Nanobody recognition of a desulfoferrodoxin iron-binding domain protein

The surface covered by the binder in this study was made of several beta strands, their adjoining loops and a helical stretch near the amino terminus. It belonged to a desulfoferrodoxin ferrous iron-binding domain-containing protein from Bacteroidota, and the binder was a nanobody of 122 residues. All structures and binding outcomes described here were computed, not measured.

Target sequence: MKKIILPFIFLTLFALASKADPAKKVNLIYKSDTLSIEIVHPVKNANDHYIDLIIVLIDDKEFKTYKPKKQTNINAELMKIVIPKLKKGSEIVVKTRCNQFGNKNGSLDVQ

Starting nanobody: QVQLQESGGGLVQPGGSLTLSCAASGYTISDYNMGWFRQAPGKENEGVAAISPNGNKATYADSVKGRFTISRDNAKDTVYLRMNSLKPEDTAIYYCASPRFDPRNKSDVEYWGQGTQVTVSS

Modelled complex:
């Protein structure tokens, strides 16, 4: 078994039975107390097919949850979030979900 | 308080049919992937079916594809699993679940139901 251990075998079978469409990439920049999030997710119709859940975690604690009802444009979901005064060394994790199955995370260590 | 309550299990002959229902209370299921998992005696818990938050996509384990149909009624906060052509190997406790991100990952389940027994006699 490649990277898949015994408890995750049924996860692999479930994935083979579905057509997931996660984001391709989650790019994060933290600058001037602002987190810029780019969720690369090419779609044909941003009103029907979009990132429908975004959770921002700071040091493994949920900070904010967003539930978009459409995508910014056909190429990506874009957002900027003011997060005051993160300490150097804090970890930002952004978890994303497509409304047609699929997840993708991005992470960033604060400088 | 969040609760998921399954119903509709029971004893059925091979080739028979059952429909499971899962009623949610204390939260709105339209924000979640919803799924059915099962645990047969002596086996690991496995994903059976999942449905996207708005109901426009569904996925199934290969072992049930073509026989089982998942559906949801978000207005009633209820999820269904129609099971046809039941086989002895479908015997298990069936759980309704609300995975948040990955419908395939039982560790991503935020809320589990109580379970309902389905027994298919050989």
């Amino acid at each position: 078994m490649k990277k898949i251990i015994l408890p995750f075998i049924f996860l692999t079978l479930f994935a083979l039975a579905s057509k997931a469409d996660p984001a391709k990439k989650v790019n994060l920049i933290y600058k001037s107390d602002t987190l810029s999030i780019e969720i690369v997710h090419p779609v044909k119709n941003a009103n029907d097919h979009y990132i429908d859940l975004i959770i921002v975690l700071i040091d493994d604690k949920e900070f904010k949850t967003y539930k978009p009802k459409k995508q910014t444009n056909i190429n990506a979901e874009l957002m900027k979030i003011v997060i005051p005064k993160l300490k150097k060394g804090s970890e930002i994790v952004v978890k994303t979900r497509c409304n047609q199955f699929g997840n993708k995370n991005g992470s960033l260590d604060v400088q | 308080q969040v609760q998921l309550q399954e119903s509709g299990g029971g004893l059925v002959q091979p080739g028979g049919s059952l429909t499971l229902s899962c009623a949610a209370s204390g939260y709105t299921i339209s924000d979640y992937n919803m799924g059915w998992f099962r645990q047969a005696p002596g086996k690991e818990n496995e994903g059976v079916a999942a449905i996207s938050p708005n109901g426009n996509k569904a996925t199934y384990a290969d072992s049930v594809k073509g026989r089982f149909t998942i559906s949801r009624d978000n207005a009633k906060d209820t999820v269904y699993l129609r099971m046809n052509s039941l086989k002895p190997e479908d015997t298990a406790i069936y759980y309704c679940a609300s995975p948040r991100f990955d419908p395939r990952n039982k560790s991503d389940v935020e809320y589990w139901g109580q379970g309902t027994q389905v027994t298919v006699s050989s």

Residues are numbered sequentially along each chain, not by an antibody scheme. Every mutation was made in the binder, and each candidate was built on and compared with the baseline, the best design up to that point. The starting nanobody could not be placed reliably on the target.

Introducing N33->M in CDR1 and P103->R in CDR3 decreased the predicted affinity. The mutations replaced a small amide with a flexible hydrophobic chain and a rigid proline with a long cation. This candidate also lacked a reliable pose, so no contacts could explain the decline.

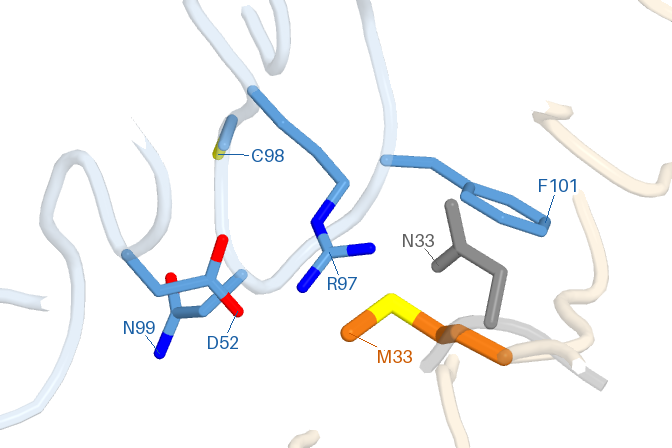
N33->M near target R97, N99 and F101, with the old side chain in gray, the new one in orange and target residues in blue. Throughout, dashed lines are the polar contacts of just the one model drawn; some don't hold up in repeat predictions, and the text doesn't count them.

The candidate with Y32->F in CDR1 and S52->P in CDR2 was predicted to associate less readily than the baseline. Each mutation removed a hydroxyl group, and proline also restricted the backbone, but the binding mode remained undefined and the cause unknown.

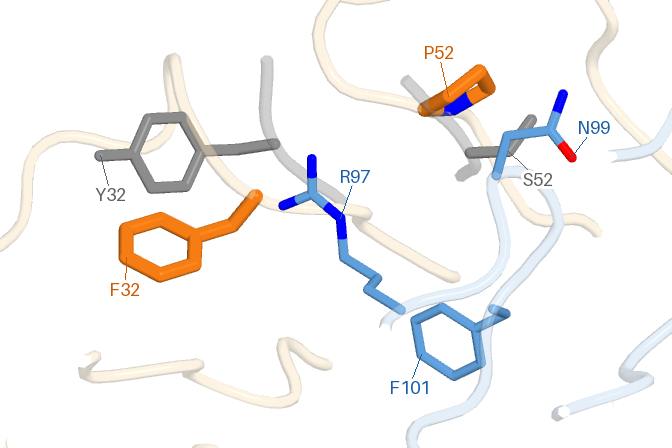
S52->P and Y32->F with target R97, N99 and F101.

Versus the baseline, the CDR3 candidate with R100->K and F101->E was modelled as the weaker binder. It kept one positive charge and exchanged an aromatic ring for a carboxylate. Again there was no dependable pose to interpret, and the starting sequence remained the baseline.

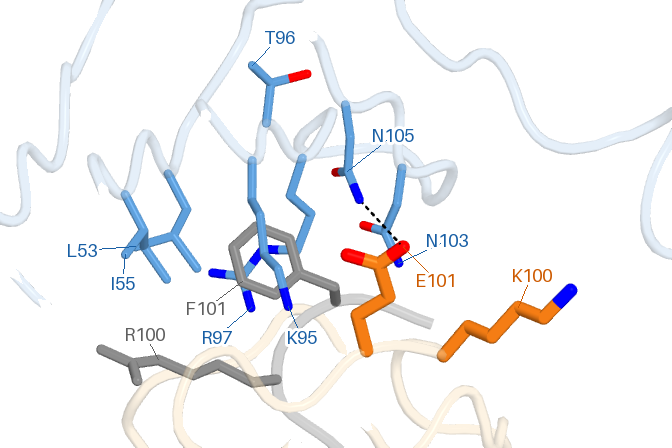
F101->E and R100->K with target L53, I55, K95 and R97.

Introducing N33->I in CDR1 and S52->T in CDR2 increased the predicted affinity. A defined pose emerged, in which binder I33 lay against target R97 and F101, and binder T52 against target Q100 and F101. Both new side chains were beta-branched and richer in nonpolar surface, which plausibly suited the target's phenyl ring. Their contributions could not be separated, and both were carried forward.

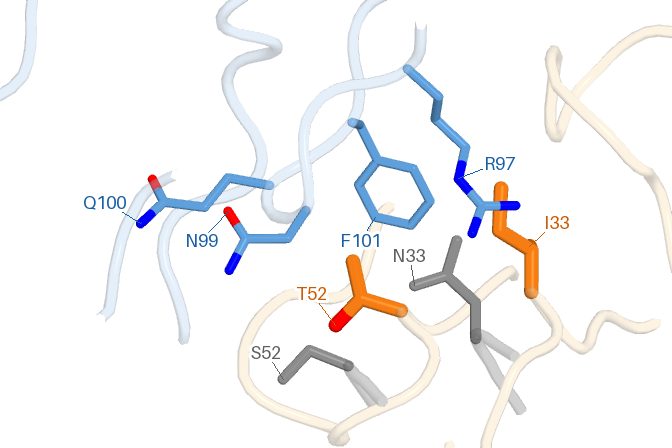
S52->T and N33->I with target R97, Q100 and F101.

With I33->M in CDR1 and F101->W in CDR3, the nanobody was expected to associate far less readily than the new baseline. Binder F101 had rested among target strand residues L53, I55, K95, T96, R97 and N103, its backbone hydrogen-bonded to the last. The candidate no longer had a defined pose. The indole may have been too large for that site, or methionine too flexible to replace isoleucine against target R97 and F101.

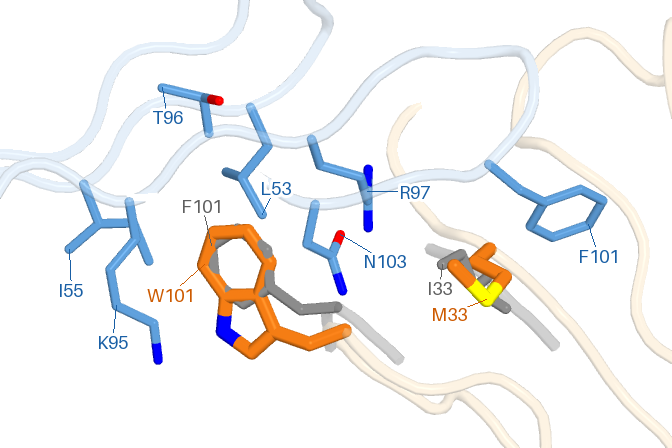
F101->W and I33->M with target L53, I55, R97 and F101.

Against the baseline, the CDR2 candidate with P53->A and K57->R was predicted to be the stronger binder. Alanine, like proline, only grazed target D52 and R97. Arginine kept the lysine's packing against target Q100 and F101, reached target S18 and added a hydrogen bond to target Q100, while binder T52 gained contact with target N99. The guanidinium group's hydrogen bonding offered one explanation and a freer loop another. Both mutations joined the baseline.

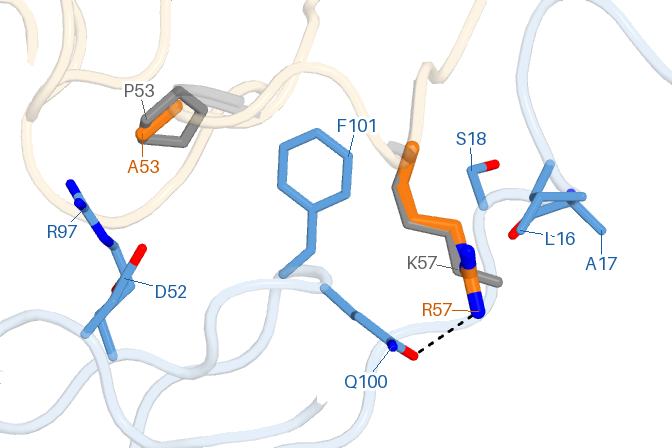
K57->R and P53->A with target S18, D52, R97, Q100 and F101.

Introducing S30->D in CDR1 and P99->A in CDR3 greatly increased the computed affinity. Neither position made a persistent target contact before or after, but the pose shifted. Binder R100 came to lie on target L53 and I55, and framework residue E44 met I9 of the target helix. Binder D31 lost a salt bridge to target K69, and binder T52 and P103 left target N99 and F101, respectively. The benefit seemed indirect, perhaps because CDR3 could settle differently without the proline, although neither mutation was tested alone. Both were retained.

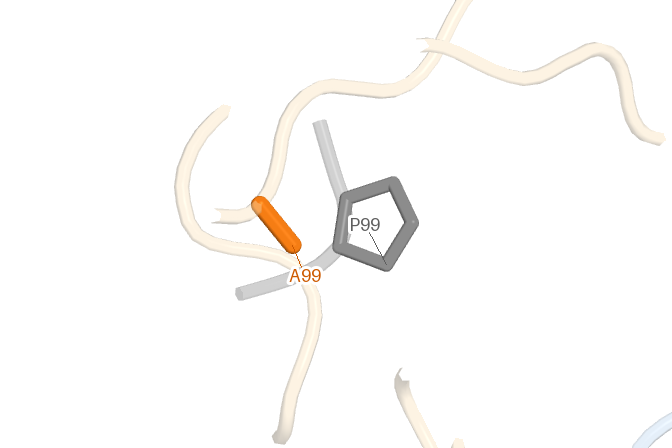
P99->A, with the earlier binder laid onto the new pose and no target residue near enough to draw.

The candidate with I33->R in CDR1 and A50->L in CDR2 was predicted to associate far less readily than the baseline. Leucine touched target F101 as alanine had. Arginine kept the isoleucine's partners and added hydrogen bonds to target N103 and the backbone of target C98, Q100 and G102, but it brought a positive charge close to target R97. The pose moved, parting binder E44 from target I9 and costing binder D102 its packing on target F101 and its hydrogen bond to the target G102 backbone. Repulsion or crowding probably outweighed the new bonds, including a salt bridge from binder D108 to target K95.

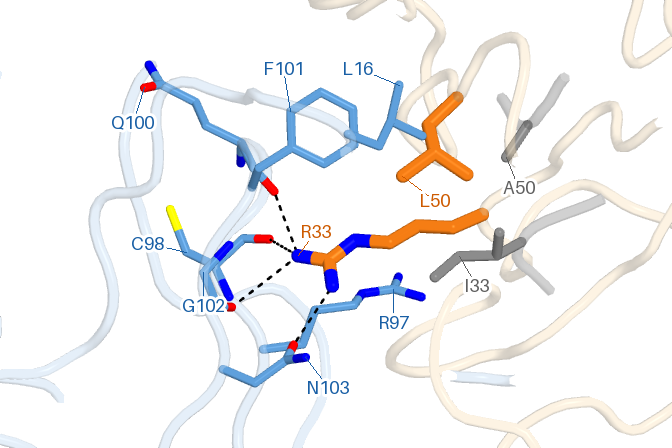
I33->R and A50->L with target R97, C98, F101 and N103.

Versus the baseline, the candidate with I33->T in CDR1 and A58->I in CDR2 was modelled as much the weaker binder. The smaller, more polar threonine still met target F101 but no longer target R97. Binder position 58, previously just brushing target F101, formed a backbone hydrogen bond to target S18. The pose shifted and the same contacts of binder E44 and D102 were lost, suggesting that a new hydrogen bond was poor compensation for disturbed packing.

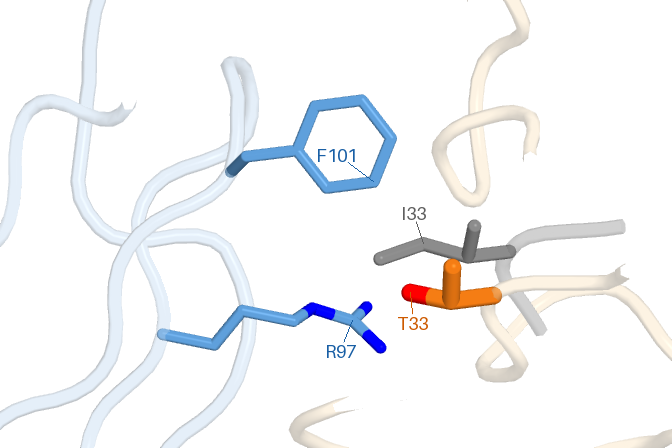
I33->T with target R97 and F101.

Introducing Y32->M in CDR1 and I51->L in CDR2 left the predicted affinity essentially unchanged. Before and after, binder position 32 only skimmed target R97, and position 51 target F101. Such marginal contacts apparently made few demands on side-chain shape. The baseline stayed as it was.

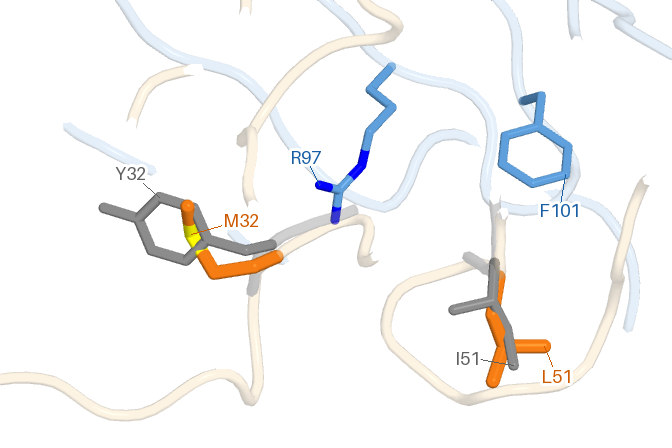
Y32->M and I51->L with target R97 and F101.

The CDR1 candidate with D31->Q and I33->Q was expected to associate less readily than the baseline. Binder Q31 preserved the packing on target K67 and the backbone hydrogen bond to target R97, but a neutral amide could not keep the aspartate's salt bridge to that lysine. Binder Q33 still lay against target R97 and F101, now with a polar group. Either change could have contributed, and the shifted pose again cost contacts at binder E44 and D102.

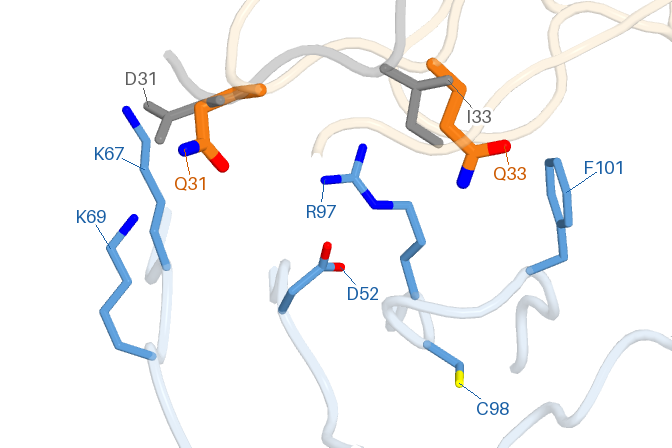
D31->Q and I33->Q with target K67, R97 and F101.

Compared with the baseline, the candidate with T52->E in CDR2 and F101->L in CDR3 was predicted to be a far weaker binder. Glutamate kept the threonine's contact with target F101 but not with target Q100. Leucine reached only target K95 and N103, giving up L53, I55, T96 and R97 as the pose moved. It probably lacked the broad, flat face needed to span these strands.

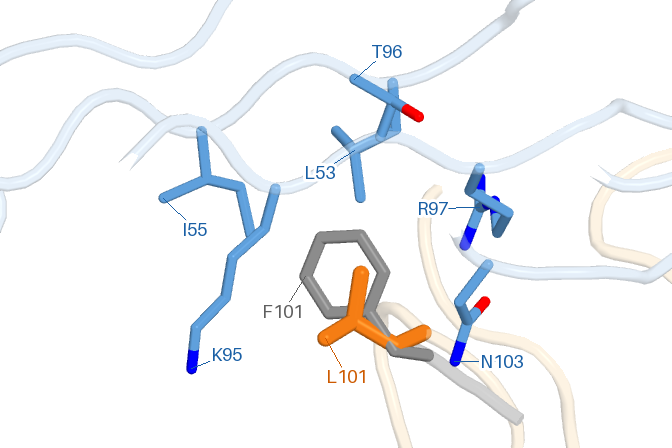
F101->L with target L53, I55, K95 and N103.

Introducing F101->Y and R104->L into CDR3 sharply decreased the computed affinity. Tyrosine stayed on target L53, I55 and K95 and made a backbone hydrogen bond to target N103, but no longer packed against target T96, R97 or N103. Leucine found target L13 and A17, whereas the arginine had made only glancing contacts. The pose shifted, with losses at binder E44 and D102. The added hydroxyl may have fitted poorly, or the leucine may have drawn the loop toward the helix.

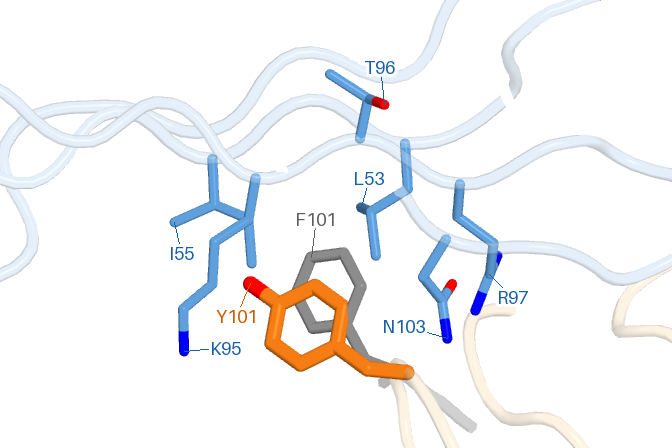
F101->Y with target L53, I55, K95, T96 and R97.

With F101->Q and D102->R in CDR3, the nanobody was predicted to associate far less readily than the baseline. Binder D102 had lain along target F101, G102 and N103, forming hydrogen bonds with the latter two, while binder F101 covered the neighbouring strand surface. In the altered pose both replacements merely brushed target F101. Removing the ring and reversing the charge together appeared to undo the loop's hold.

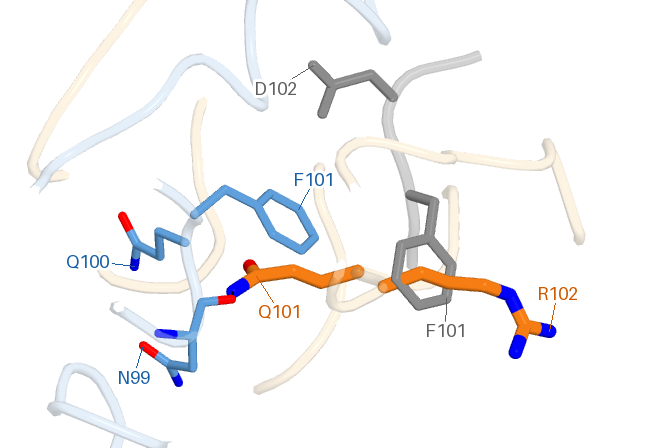
F101->Q and D102->R near target N99, Q100 and F101, with the earlier binder laid onto the new pose.

Versus the baseline, the candidate with R57->W in CDR2 and P103->E in CDR3 was modelled as a much weaker binder. Tryptophan still covered target Q100 and F101 but lacked the arginine's hydrogen bond to the glutamine. Glutamate made only faint contact with target L11, K95 and N103, where proline had had no lasting partner. As the pose moved, binder D102 lost its packing on target G102 and N103, so the proline may have been holding its neighbour in place.

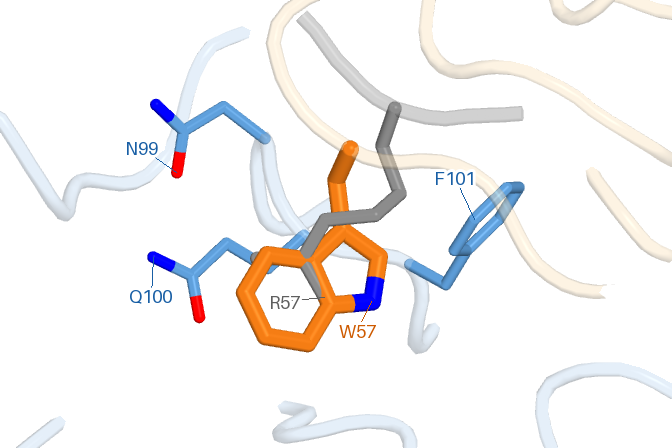
R57->W with target N99, Q100 and F101.

Introducing I51->W in CDR2 and R104->Y in CDR3 decreased the predicted affinity. Binder position 51 remained at the fringe of target F101, while tyrosine packed on target F10 and L13, engaging a helix that the arginine had hardly reached. The shifted pose gave CDR2 new hydrogen bonds to target D52 and N99 but pulled binder D102 off target F101 and G102, apparently an unfavorable exchange.

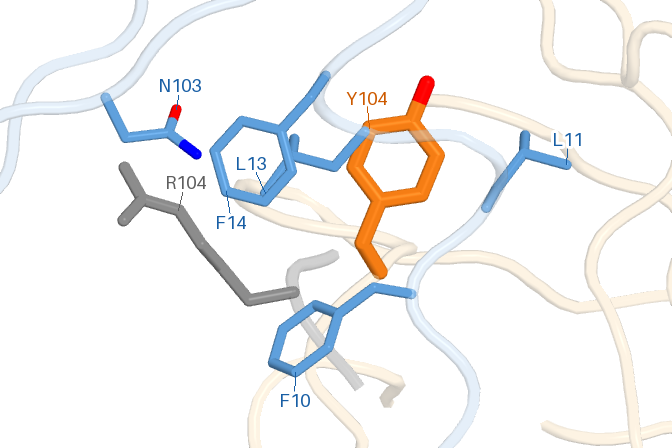
R104->Y with target F10, L13 and F14.

The candidate with I51->T in CDR2 and N105->S in CDR3 was expected to associate about as readily as the baseline. Old and new side chains alike made only slight contact, position 51 with target F101 and position 105 with target F10, so making them smaller presumably sacrificed little. Neither mutation was adopted.

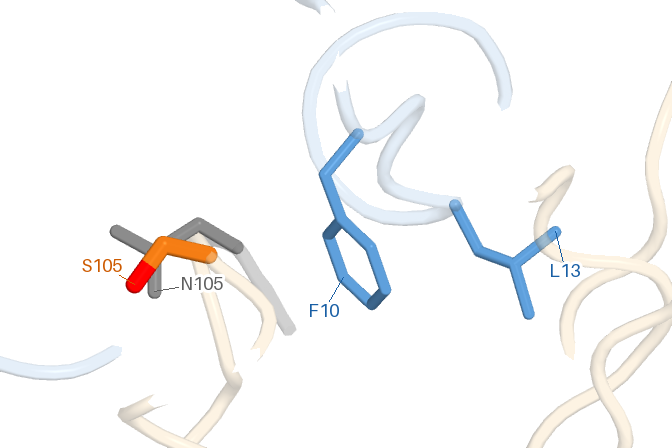
N105->S with target F10 and L13.

Against the baseline, the candidate with I33->L in CDR1 and F101->L in CDR3 was predicted to be the weaker binder. Binder L33 retained the contacts with target R97 and F101, but binder L101 again packed only on target K95 and N103. The pose shifted at the expense of binder E44 and D102. Both positions remained hydrophobic, which suggested that shape and reach mattered too.

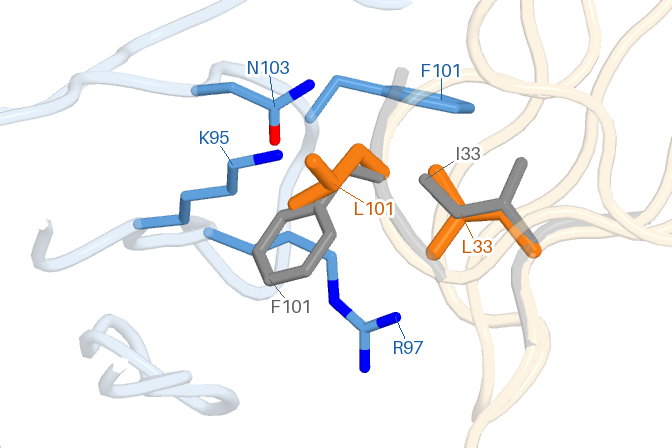
F101->L and I33->L near target K95, R97, F101 and N103, with the earlier binder laid onto the new pose.

The best design overall therefore carried S30->D, N33->I, S52->T, P53->A, K57->R and P99->A. It was predicted to bind far better than the starting nanobody, through a confidently modelled interface.

Final nanobody: QVQLQESGGGLVQPGGSLTLSCAASGYTIDDYIMGWFRQAPGKENEGVAAITANGNRATYADSVKGRFTISRDNAKDTVYLRMNSLKPEDTAIYYCASARFDPRNKSDVEYWGQGTQVTVSS

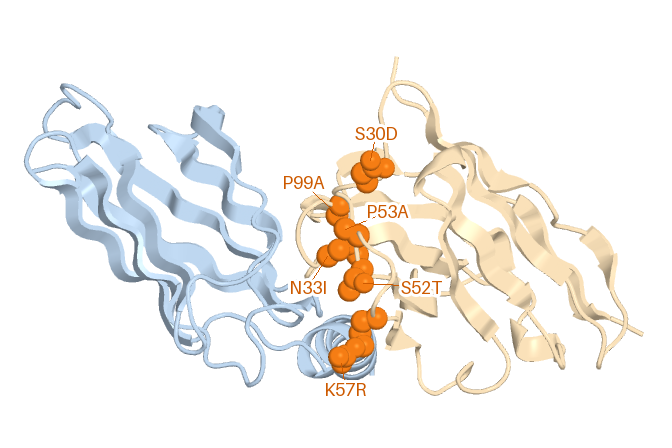
The whole final complex, with the target in pale blue, the binder in pale orange and side chains that differ from the start as orange spheres.

The predictions favored a binder that enclosed the target's F101 ring while laying a phenyl ring of its own across the strands. Binder I33, A50, T52, R57 and T59 did the enclosing, with a branched hydrophobe at 33, compact side chains at 50 and 52, and an arginine at 57 that also hydrogen-bonded to target Q100. In CDR3, binder F101 spanned target L53, I55 and K95 to R97, and binder D102 hydrogen-bonded to target G102 and N103. Complementary charges flanked this core, binder D31 pairing with target K67 and binder R100 with target E62. Alanine at binder positions 53 and 99 and aspartate at 30 accompanied gains despite little or no contact, while positions 32, 51 and 105 tolerated some change.

Because mutations came in pairs, the preferences at single positions remained inferences. With that caution, the predictions argued against replacing binder I33 or F101 even with close relatives, placing a cation beside target R97, removing the acids at binder positions 31 and 102, or adding contacts with the target helix at the cost of the CDR3 hold on the strands.